# Nanobody design against a HicB-like antitoxin: residue-by-residue review

The target is the HicB-like antitoxin domain-containing protein from Hyphomicrobiaceae.

Target sequence: MGTMKYVGLLDGSGDVWGVMIPDAPGVHGGGATPEEAIADATSALSEVAAMMAAEGSPIANPRPLPIVLADQSVIDHVAFCGATTVMIPLLSDA

Starting nanobody, numbered sequentially from its first residue: QVQLVESGGGLVQAGGSLRLSCAASGRTFNIVNTGWFRQAPGKEREFVAAIDWSDGSTYYADSVKGRFTISRDNAKNTVYLQMNSLKPEDTAVYYCAATAVIEEYSEDWFRMYWGQGTQVTVSS

Here is the predicted structure of the unmutated complex.
């Protein structure tokens, strides 16, 4: 059904931005702009997913947006860090 | 800008029913989902139910499945939580929450909005 998308939490200010992906722990992106951080996280997700598939342990499917936003740690991150929710595509079908 | 107003809370005996309403106003065309959270004294806020505005998909916490039903009235921009077979453990402040697209960015960027909460008390 098209490209899978993972919830990402974008936070930062000025020229220091970061993205973390709750359903892909350890996958992060960073950059001097929100767009760079998102692109970096997108690339990191693709690389980690490919590595996991090659090792026989495919990355878990993303949870629906409402379910991810129900996690207490996500609620806290959004509330205290001013995080914006963005959708990060898993680019593995090119 | 989205504003959410909850109503329908109150005091009810165990085994009873209540219907919560969440009316959305403002830029409601940006809303992609609406749901309910609850917080009991001394506990963390927990997810209860959500409904997707595009395809009507519903999601429930395990503790309320089969007892609670979330629904949406498209014409009124209102989401309902029908709570049946209520237990003392359901006593909490219930918060409506909505996730909406941020117009200045792509449709993949979202912000959450919260209501002020409505008290539900279930006596034994």
């Amino acid at each position: 059904m098209g490209t899978m998308k993972y919830v990402g939490l974008l936070d930062g200010s000025g020229d220091v931005w970061g993205v973390m992906i709750p359903d892909a722990p350890g996958v992060h992106g960073g950059g001097a702009t929100p767009e760079e951080a998102i692109a970096d996280a997108t690339s990191a997700l693709s690389e980690v997913a490919a590595m996991m598939a090659a090792e026989g342990s495919p990355i878990a499917n993303p949870r629906p947006l409402p379910i991810v936003l129900a996690d207490q740690s996500v609620i806290d991150h959004v509330a205290f860090c001013g995080a914006t929710t963005v959708m990060i595509p898993l680019l593995s079908d090119a | 800008q989205v504003q959410l107003v909850e109503s329908g809370g109150g005091l009810v005996q165990a085994g009873g029913s209540l219907r919560l309403s969440c009316a959305a106003s403002g830029r409601t065309f940006n809303i992609v989902n609406t749901g309910w959270f609850r917080q009991a004294p001394g506990k963390e806020r927990e997810f209860v139910a959500a409904i997707d505005w595009s395809d009507g998909s519903t999601y429930y916490a395990d503790s309320v499945k089969g007892r609670f039903t979330i629904s949406r009235d498209n014409a009124k921009n209102t989401v309902y939580l029908q709570m049946n077979s209520l237990k003392p453990e359901d006593t909490a402040v219930y918060y409506c929450a909505a996730t909406a697209v941020i117009e200045e960015y792509s449709e993949d960027w979202f912000r959450m909005y919260w209501g002020q909460g409505t008290q539900v008390t279930v006596s034994s």

Every structure and binding outcome here is a computational estimate from predicted interfaces; none has been measured.

## A50P/F110I

The first mutant changes the nanobody at A50 in CDR2 and F110 in CDR3. The baseline, for now the starting nanobody, has no trustworthy predicted pose, so neither residue can be assigned a target contact. Proline stiffens the backbone at 50, while isoleucine replaces an aromatic ring with a branched aliphatic chain at 110.

A50P/F110I and its predicted consequence for complex formation with the target: a loss. The baseline stands. The mutant has no reliable pose either, so the contacts explain nothing; losing the ring at 110 is one possible reason, and the stiffer loop is another.

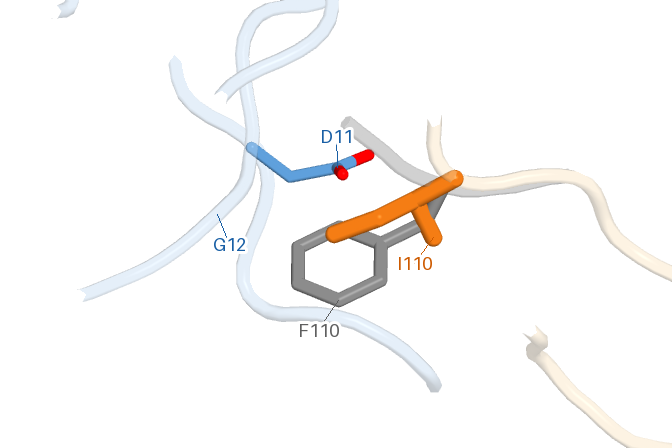
Close-up of F110I, with the old side chain in gray, the new one in orange and target residues D11 and G12 in blue. These views use one predicted model apiece and draw its polar contacts as dashes; the text counts only contacts that most of the models share.

## D108S/W109R

Two neighbours in CDR3 change together. D108 gives up its negative charge for a small hydroxyl, and W109 trades a large aromatic side chain for a positively charged one. The baseline still offers no dependable contacts for either.

Looking at D108S/W109R, the predicted call is that it reduces binding. The baseline is kept. This mutant also lacks a usable pose. The pair changes both charge and aromaticity, so either could plausibly be at fault.

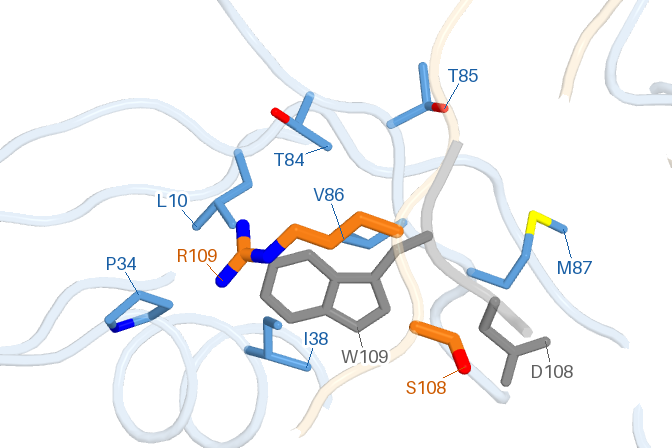
Close-up of D108S and W109R, with target residues L10, P34, I38, T84, T85, V86 and M87.

## N33S/F110L

N33 in CDR1 becomes the smaller serine, and F110 in CDR3 becomes leucine, which is still greasy but has no ring. What the original residues touch remains unresolved.

The takeaway for N33S/F110L is that predicted binding deteriorates. The baseline is unchanged. With no readable interface before or after, the best inference is modest: leucine may not replace the flat face of phenylalanine, though N33S could contribute.

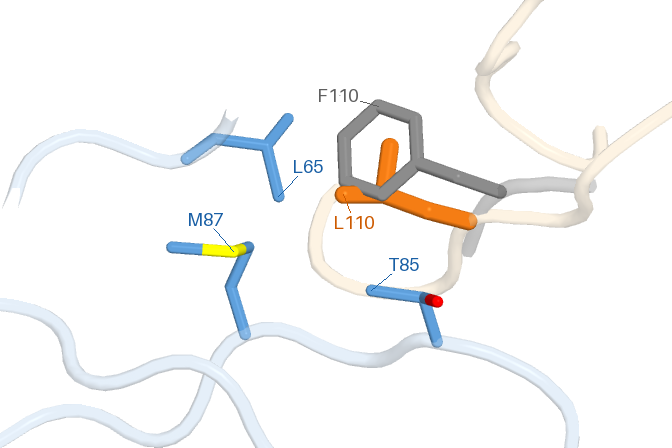
Close-up of F110L, with target residues L65, T85 and M87.

## T99I/W109M

Both substitutions are in CDR3. T99 swaps a small side chain with a hydroxyl for a larger, fully nonpolar one, and W109 becomes methionine, which is flexible and not aromatic. Neither original residue has a contact that can be trusted yet.

Taken by itself, the T99I/W109M mutant may well bind the target less tightly than the baseline, by prediction. It isn't carried forward. No reliable pose emerges, and the loss of tryptophan's broad ring system is a plausible but unisolated cause.

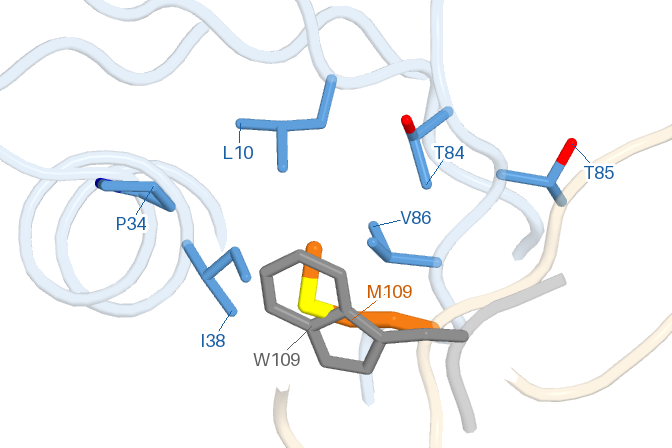
Close-up of W109M, with target residues L10, P34, I38, T84, T85 and V86.

## Y59V/F110S

This mutant removes two aromatic rings at once. Y59 in CDR2 becomes valine and F110 in CDR3 becomes serine, which is small and polar. The baseline's contacts at both positions are still unknown.

Y59V/F110S and its predicted consequence for complex formation with the target: a loss. The baseline remains in place. The pose is again unusable; less aromatic surface is the likely common thread, but the two positions can't be separated.

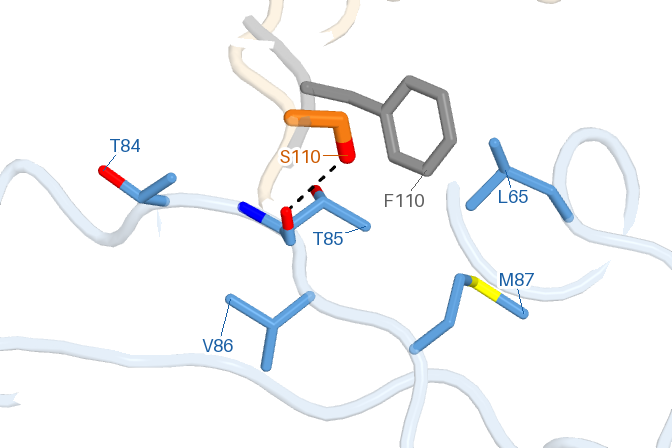
Close-up of F110S, with target residues L65, T84, T85, V86 and M87.

## D108Q/W109Y

The same CDR3 neighbours return with milder replacements. D108Q keeps polarity but drops the charge, and W109Y keeps an aromatic ring but a smaller one. Their baseline contacts can't yet be read.

Looking at D108Q/W109Y, the predicted call is again that it reduces binding. The baseline holds. There is still no sound pose to inspect. The result is consistent with a need for the charge at 108, the full size of tryptophan at 109, or both.

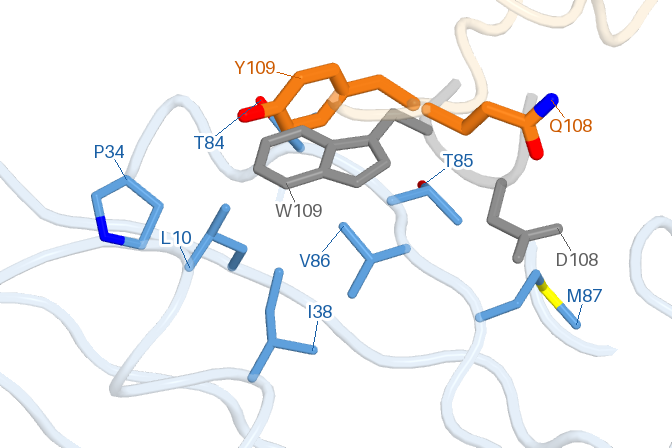
Close-up of D108Q and W109Y, with target residues L10, P34, I38, T84, T85, V86 and M87.

## Y59G/T99V

Y59 in CDR2 loses its whole side chain to glycine. T99 in CDR3 becomes valine, which has nearly the same shape but a methyl in place of the hydroxyl. The original contacts are unresolved.

The takeaway for Y59G/T99V is that predicted binding deteriorates, and the baseline stays. No dependable pose appears. Y59G is the more drastic change on chemical grounds, but this pair doesn't show which substitution matters.

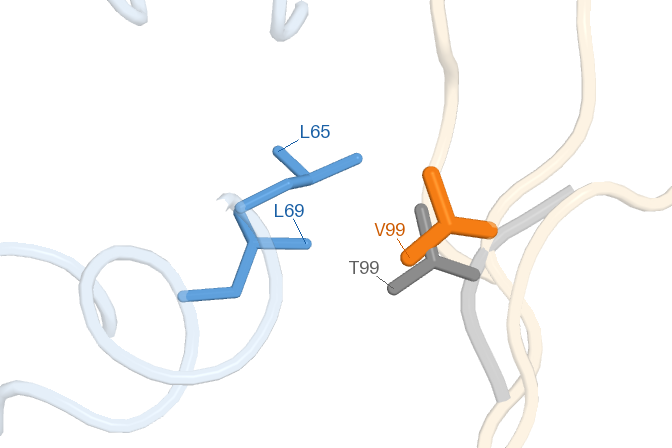
Close-up of T99V, with target residues L65 and L69.

## T34V/M112Q

T34 in CDR1 exchanges its hydroxyl for a methyl, and M112 in CDR3 exchanges a greasy chain for a polar, uncharged one of similar length. The contacts of the originals are still unknown.

Taken by itself, the T34V/M112Q mutant may well bind the target more tightly than the baseline, by prediction. It becomes the new baseline, and its interface can now be read. Q112 makes only light contact with target helix residues L69 and V78, while V34 has no lasting contact with the target. Those touches are too slight to explain the gain, and neither substitution can claim it.

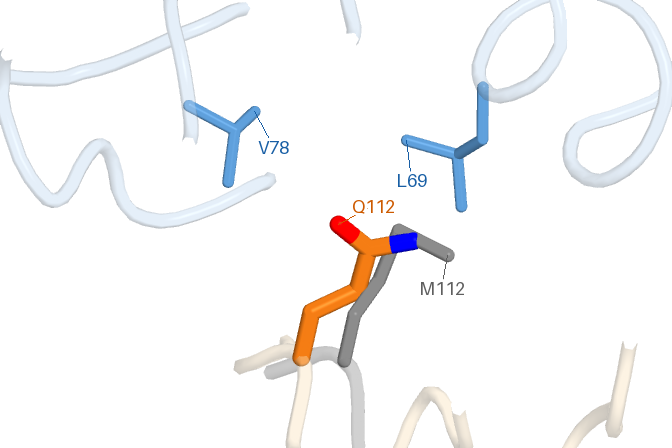
Close-up of M112Q, with target residues L69 and V78.

## D52K/D108Y

With the new baseline, the old contacts are visible. D52 in CDR2 grazes target P66. D108 in CDR3 forms a salt bridge with K5, lies against M87, and shares a backbone-to-backbone hydrogen bond with M87. The mutant puts a positive charge at 52 and a bulky, neutral aromatic at 108.

D52K/D108Y and its predicted consequence for complex formation with the target: a large loss. The baseline is retained. The mutant's pose is no longer reliable. Tyrosine can't supply the negative charge that pairs with K5, which is a likely reason, though D52K may add to the damage.

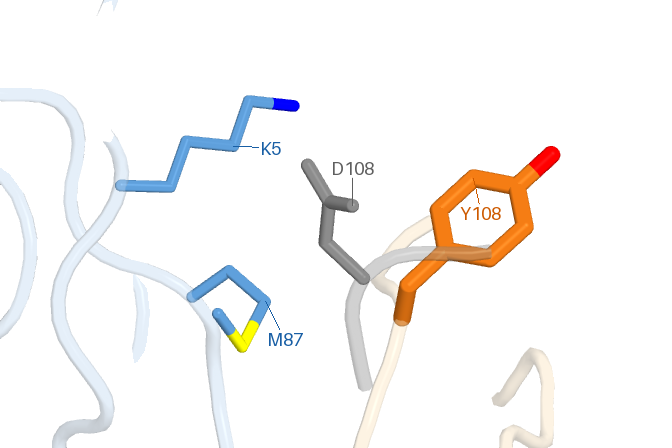
Close-up of D108Y, with target residues K5 and M87.

## I102G/F110G

Both CDR3 residues lose their side chains. I102 makes slight contact with target T84. F110 sits against L65, T85 and M87, and its backbone hydrogen-bonds with the backbone of T85.

Looking at I102G/F110G, the predicted call is that it sharply reduces binding. The baseline is untouched. No trustworthy contacts remain. Glycine offers no side chain to fill the space beside L65 and M87, which probably matters more than the light touch lost at 102, but the pair doesn't prove it.

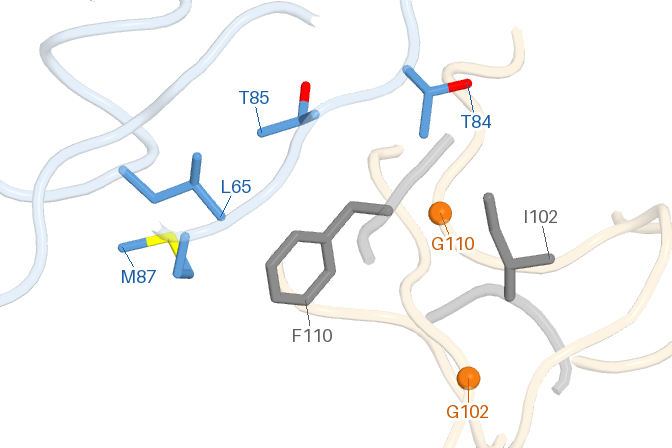
Close-up of I102G and F110G, with target residues L65, T84, T85 and M87.

## W109I/F110Y

W109 rests against target L10, I38 and V86, a greasy patch. F110 next to it covers L65, T85 and M87, with its backbone bonded to that of T85. Isoleucine shrinks the first side chain and removes its aromaticity; tyrosine keeps the second ring but adds a hydroxyl.

The takeaway for W109I/F110Y is that predicted binding deteriorates. The baseline is kept, since the mutant has no pose worth reading. Isoleucine is greasy enough for the patch but much smaller than tryptophan, so lost coverage is a reasonable inference; the added hydroxyl at 110 may also be unwelcome.

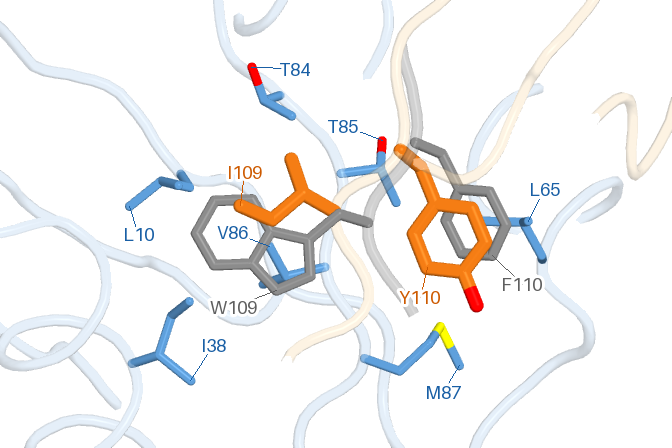
Close-up of W109I and F110Y, with target residues L10, I38, L65, T84, T85, V86 and M87.

## V101I/S106G

Here two CDR3 residues change that have no lasting contact with the target. V101 gains a methylene as isoleucine, and S106 loses its side chain as glycine.

Taken by itself, the V101I/S106G mutant may well bind the target more tightly than the baseline, by prediction. It becomes the new baseline. I101 and G106 still don't touch the target consistently, so the contacts don't explain the gain. An effect on the loop's own shape is possible but not shown.

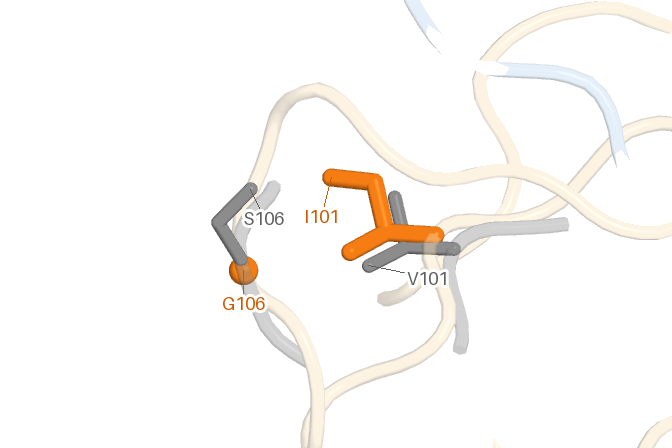
Close-up of V101I and S106G, with no target residue close enough to draw.

## N33D/D108E

N33 in CDR1 lies against target P66. D108 in CDR3 contacts K5 and M87, with the salt bridge to K5 and the backbone pairing with M87. N33D adds a negative charge, while D108E keeps the charge but lengthens the side chain.

N33D/D108E and its predicted consequence for complex formation with the target: a large loss. The baseline stays as it is. No reliable contacts survive. Since glutamate can also pair with lysine, charge alone may not be enough at 108; the extra length, or the new charge beside P66, could be the problem.

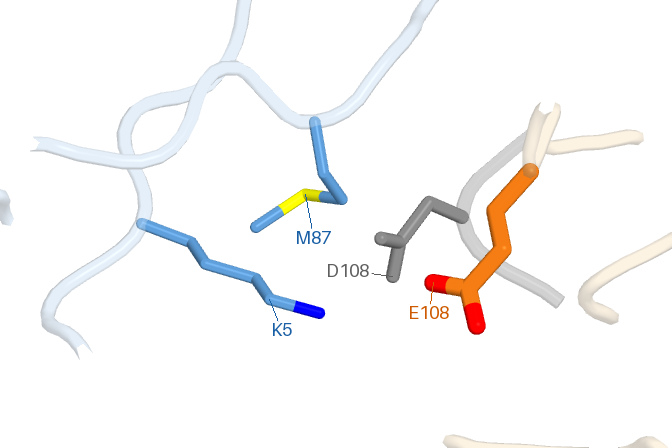
Close-up of D108E, with target residues K5 and M87.

## T99I/F110L

T99 sits against target L69, and F110 against L65, T85 and M87, with its backbone bond to T85. Both replacements are nonpolar: isoleucine is larger than threonine, and leucine lacks phenylalanine's ring.

Looking at T99I/F110L, the predicted call is that it reduces binding. The baseline isn't replaced. The interface can't be read in the mutant. Greasiness is preserved at 110, so the loss suggests that shape matters too, although the bulk added at 99 is an equally open explanation.

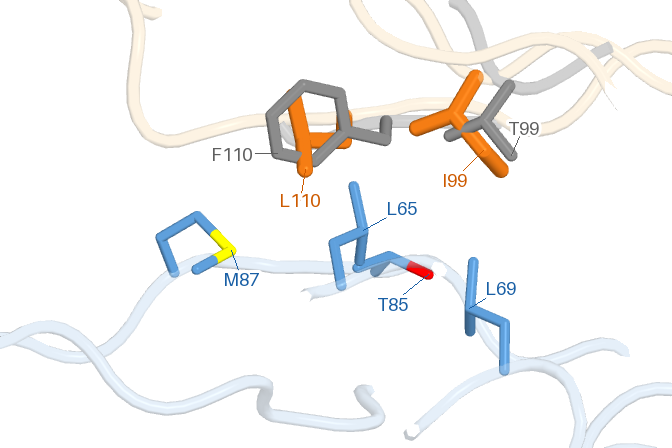
Close-up of T99I and F110L, with target residues L65, L69, T85 and M87.

## F29S/S54R

F29 in CDR1 and S54 in CDR2 both lack a stable target contact. The first goes from a large aromatic to a small polar residue, and the second gains a long, positively charged side chain.

The takeaway for F29S/S54R is that predicted binding improves. The mutant becomes the new baseline. Neither S29 nor R54 settles against the target, so the contacts leave the gain unexplained.

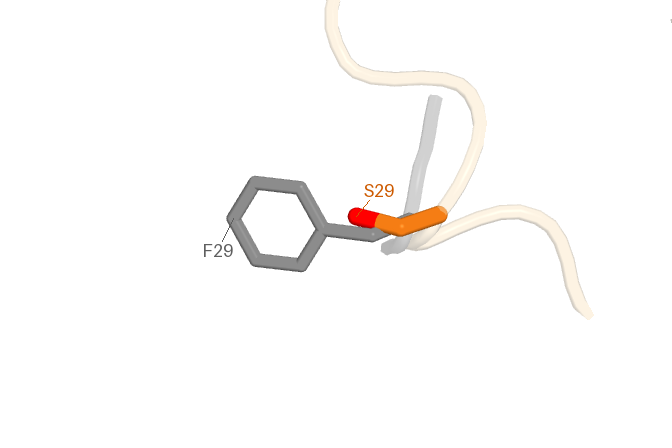
Close-up of F29S, with no target residue close enough to draw.

## T99S/F110V

T99 contacts L69, and F110 covers L65, T85 and M87 while its backbone pairs with that of T85. Serine keeps the hydroxyl at 99 but drops the methyl; valine is much smaller than phenylalanine and has no ring.

Taken by itself, the T99S/F110V mutant may well bind the target far less tightly than the baseline, by prediction. The baseline is preserved. The mutant has no dependable pose. Both side chains shrink, so poorer filling against the target's leucines is the simplest inference.

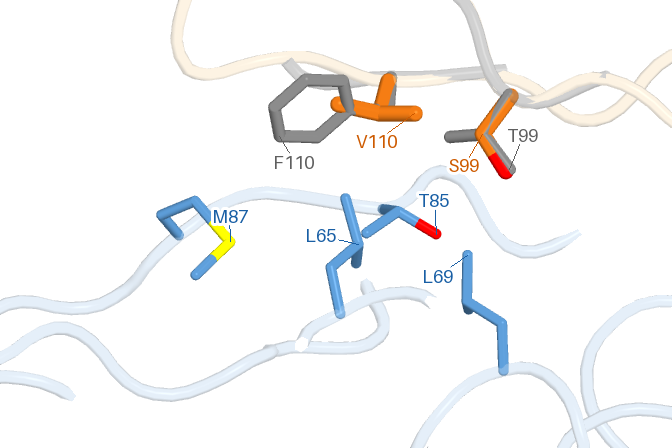
Close-up of T99S and F110V, with target residues L65, L69, T85 and M87.

## V32I/Y59L

V32 in CDR1 makes a glancing contact with target L65. Y59 in CDR2 lies against P64, P66 and I67. Isoleucine is a small enlargement at 32, while leucine takes away both the ring and the hydroxyl at 59.

V32I/Y59L and its predicted consequence for complex formation with the target: a large loss. The baseline continues. The pose is lost. Aromatic rings suit proline surfaces well, so Y59L is a plausible main cause, but V32I was never tested apart from it.

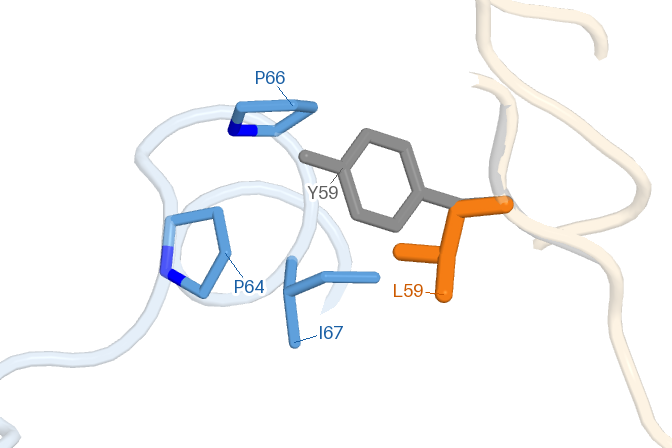
Close-up of Y59L, with target residues P64, P66 and I67.

## T99V/Q112Y

Both old residues contact target L69 from CDR3. Valine replaces the hydroxyl of T99 with a methyl, and tyrosine puts a bulky ring where Q112 has a slim polar chain.

Looking at T99V/Q112Y, the predicted call is that it sharply reduces binding. The baseline remains. No sound contacts can be read. Tyrosine may be too large beside L69, though the lost hydroxyl at 99 can't be excluded.

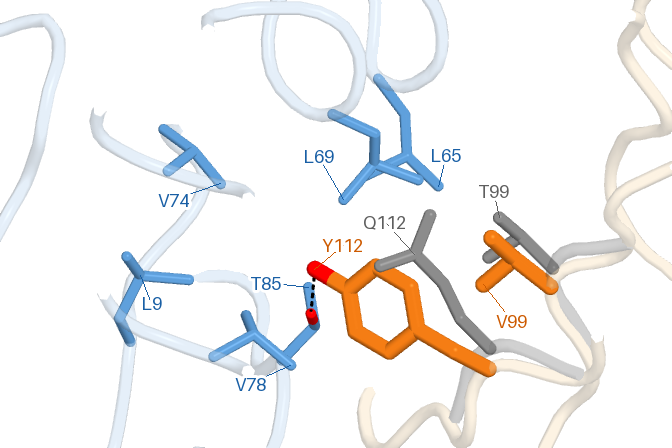
Close-up of T99V and Q112Y, with target residues L9, L65, L69, V74, V78 and T85.

## N33A/W53L

N33 in CDR1 lies against target P66, while W53 in CDR2 has no firm target contact. Alanine trims the first to a small nonpolar side chain, and leucine replaces the second's large ring system.

The takeaway for N33A/W53L is that predicted binding improves. This mutant is carried forward. A33 keeps the contact with P66, L53 still makes none, and E44 in the framework loses its contact with Q72. A small nonpolar residue suits proline, but the contact isn't new, so the source of the gain stays uncertain.

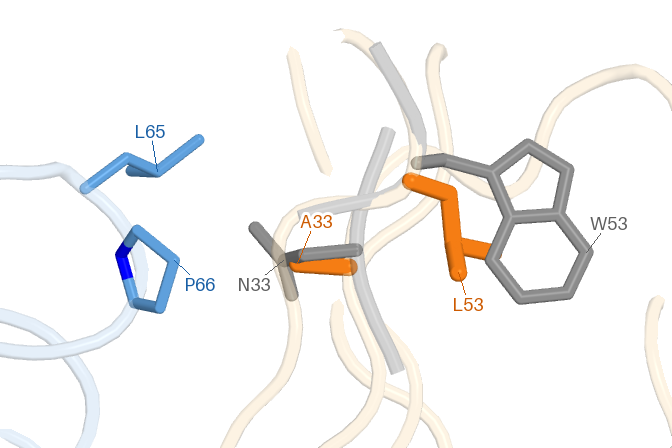
Close-up of N33A and W53L, with target residues L65 and P66.

## The final design

The N33A/W53L mutant is the overall best. It also carries T34V, M112Q, V101I, S106G, F29S and S54R, and it is predicted to bind far better than the starting nanobody, with a confident modelled interface.

Final nanobody sequence: QVQLVESGGGLVQAGGSLRLSCAASGRTSNIVAVGWFRQAPGKEREFVAAIDLRDGSTYYADSVKGRFTISRDNAKNTVYLQMNSLKPEDTAVYYCAATAIIEEYGEDWFRQYWGQGTQVTVSS

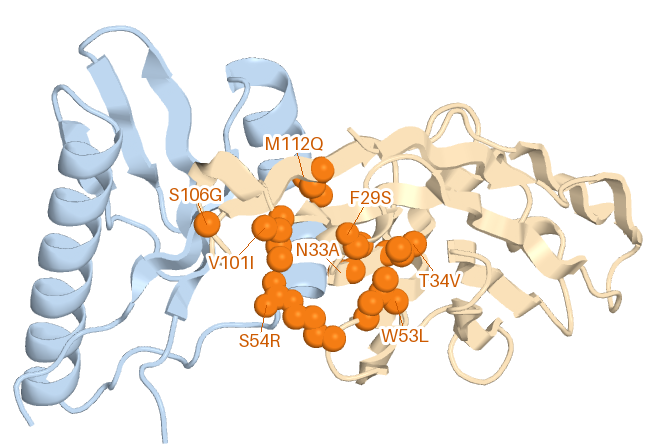
The whole final complex, with the target in pale blue, the nanobody in pale orange and the side chains that differ from the start as orange spheres.

## What this target wants from a binder

The predictions favor a CDR3-led interface on a largely greasy surface with one important charge. D108 is best left as aspartate: it pairs with target K5, and serine, glutamine, tyrosine and glutamate all appear only in weaker mutants. W109 covers L10, I38, T84 and V86, and arginine, methionine, tyrosine and isoleucine all fare worse there. F110 covers L65, T85 and M87; smaller side chains lose, and so does tyrosine, so a plain phenylalanine is favored. Each of these substitutions came with a partner, so the pattern is stronger than any single trial.

Around that core, Y59 supplies an aromatic ring for P64, P66 and I67, and valine, glycine and leucine all coincide with losses. T99 fits against L69 with a small side chain bearing both a methyl and a hydroxyl; isoleucine, valine and serine do no better. At 112, glutamine is favored over tyrosine, and it arrives with a gain when it replaces methionine. At 33, alanine is compatible with P66, while serine and aspartate appear in losing pairs.

The framework residues F37, F47 and W114 add greasy contacts with A70 and I75. They are untested, so keeping them is the cautious choice. Some gains come with changes at positions that don't touch the target, such as 29, 54, 101 and 106, which makes such sites worth exploring even without a contact-based reason.

What to avoid is removing the charge at 108, shrinking the aromatics at 59, 109 and 110, or adding bulk at 99 and 112. The most useful next step is to test the paired substitutions singly, because that would show which half of each pair matters.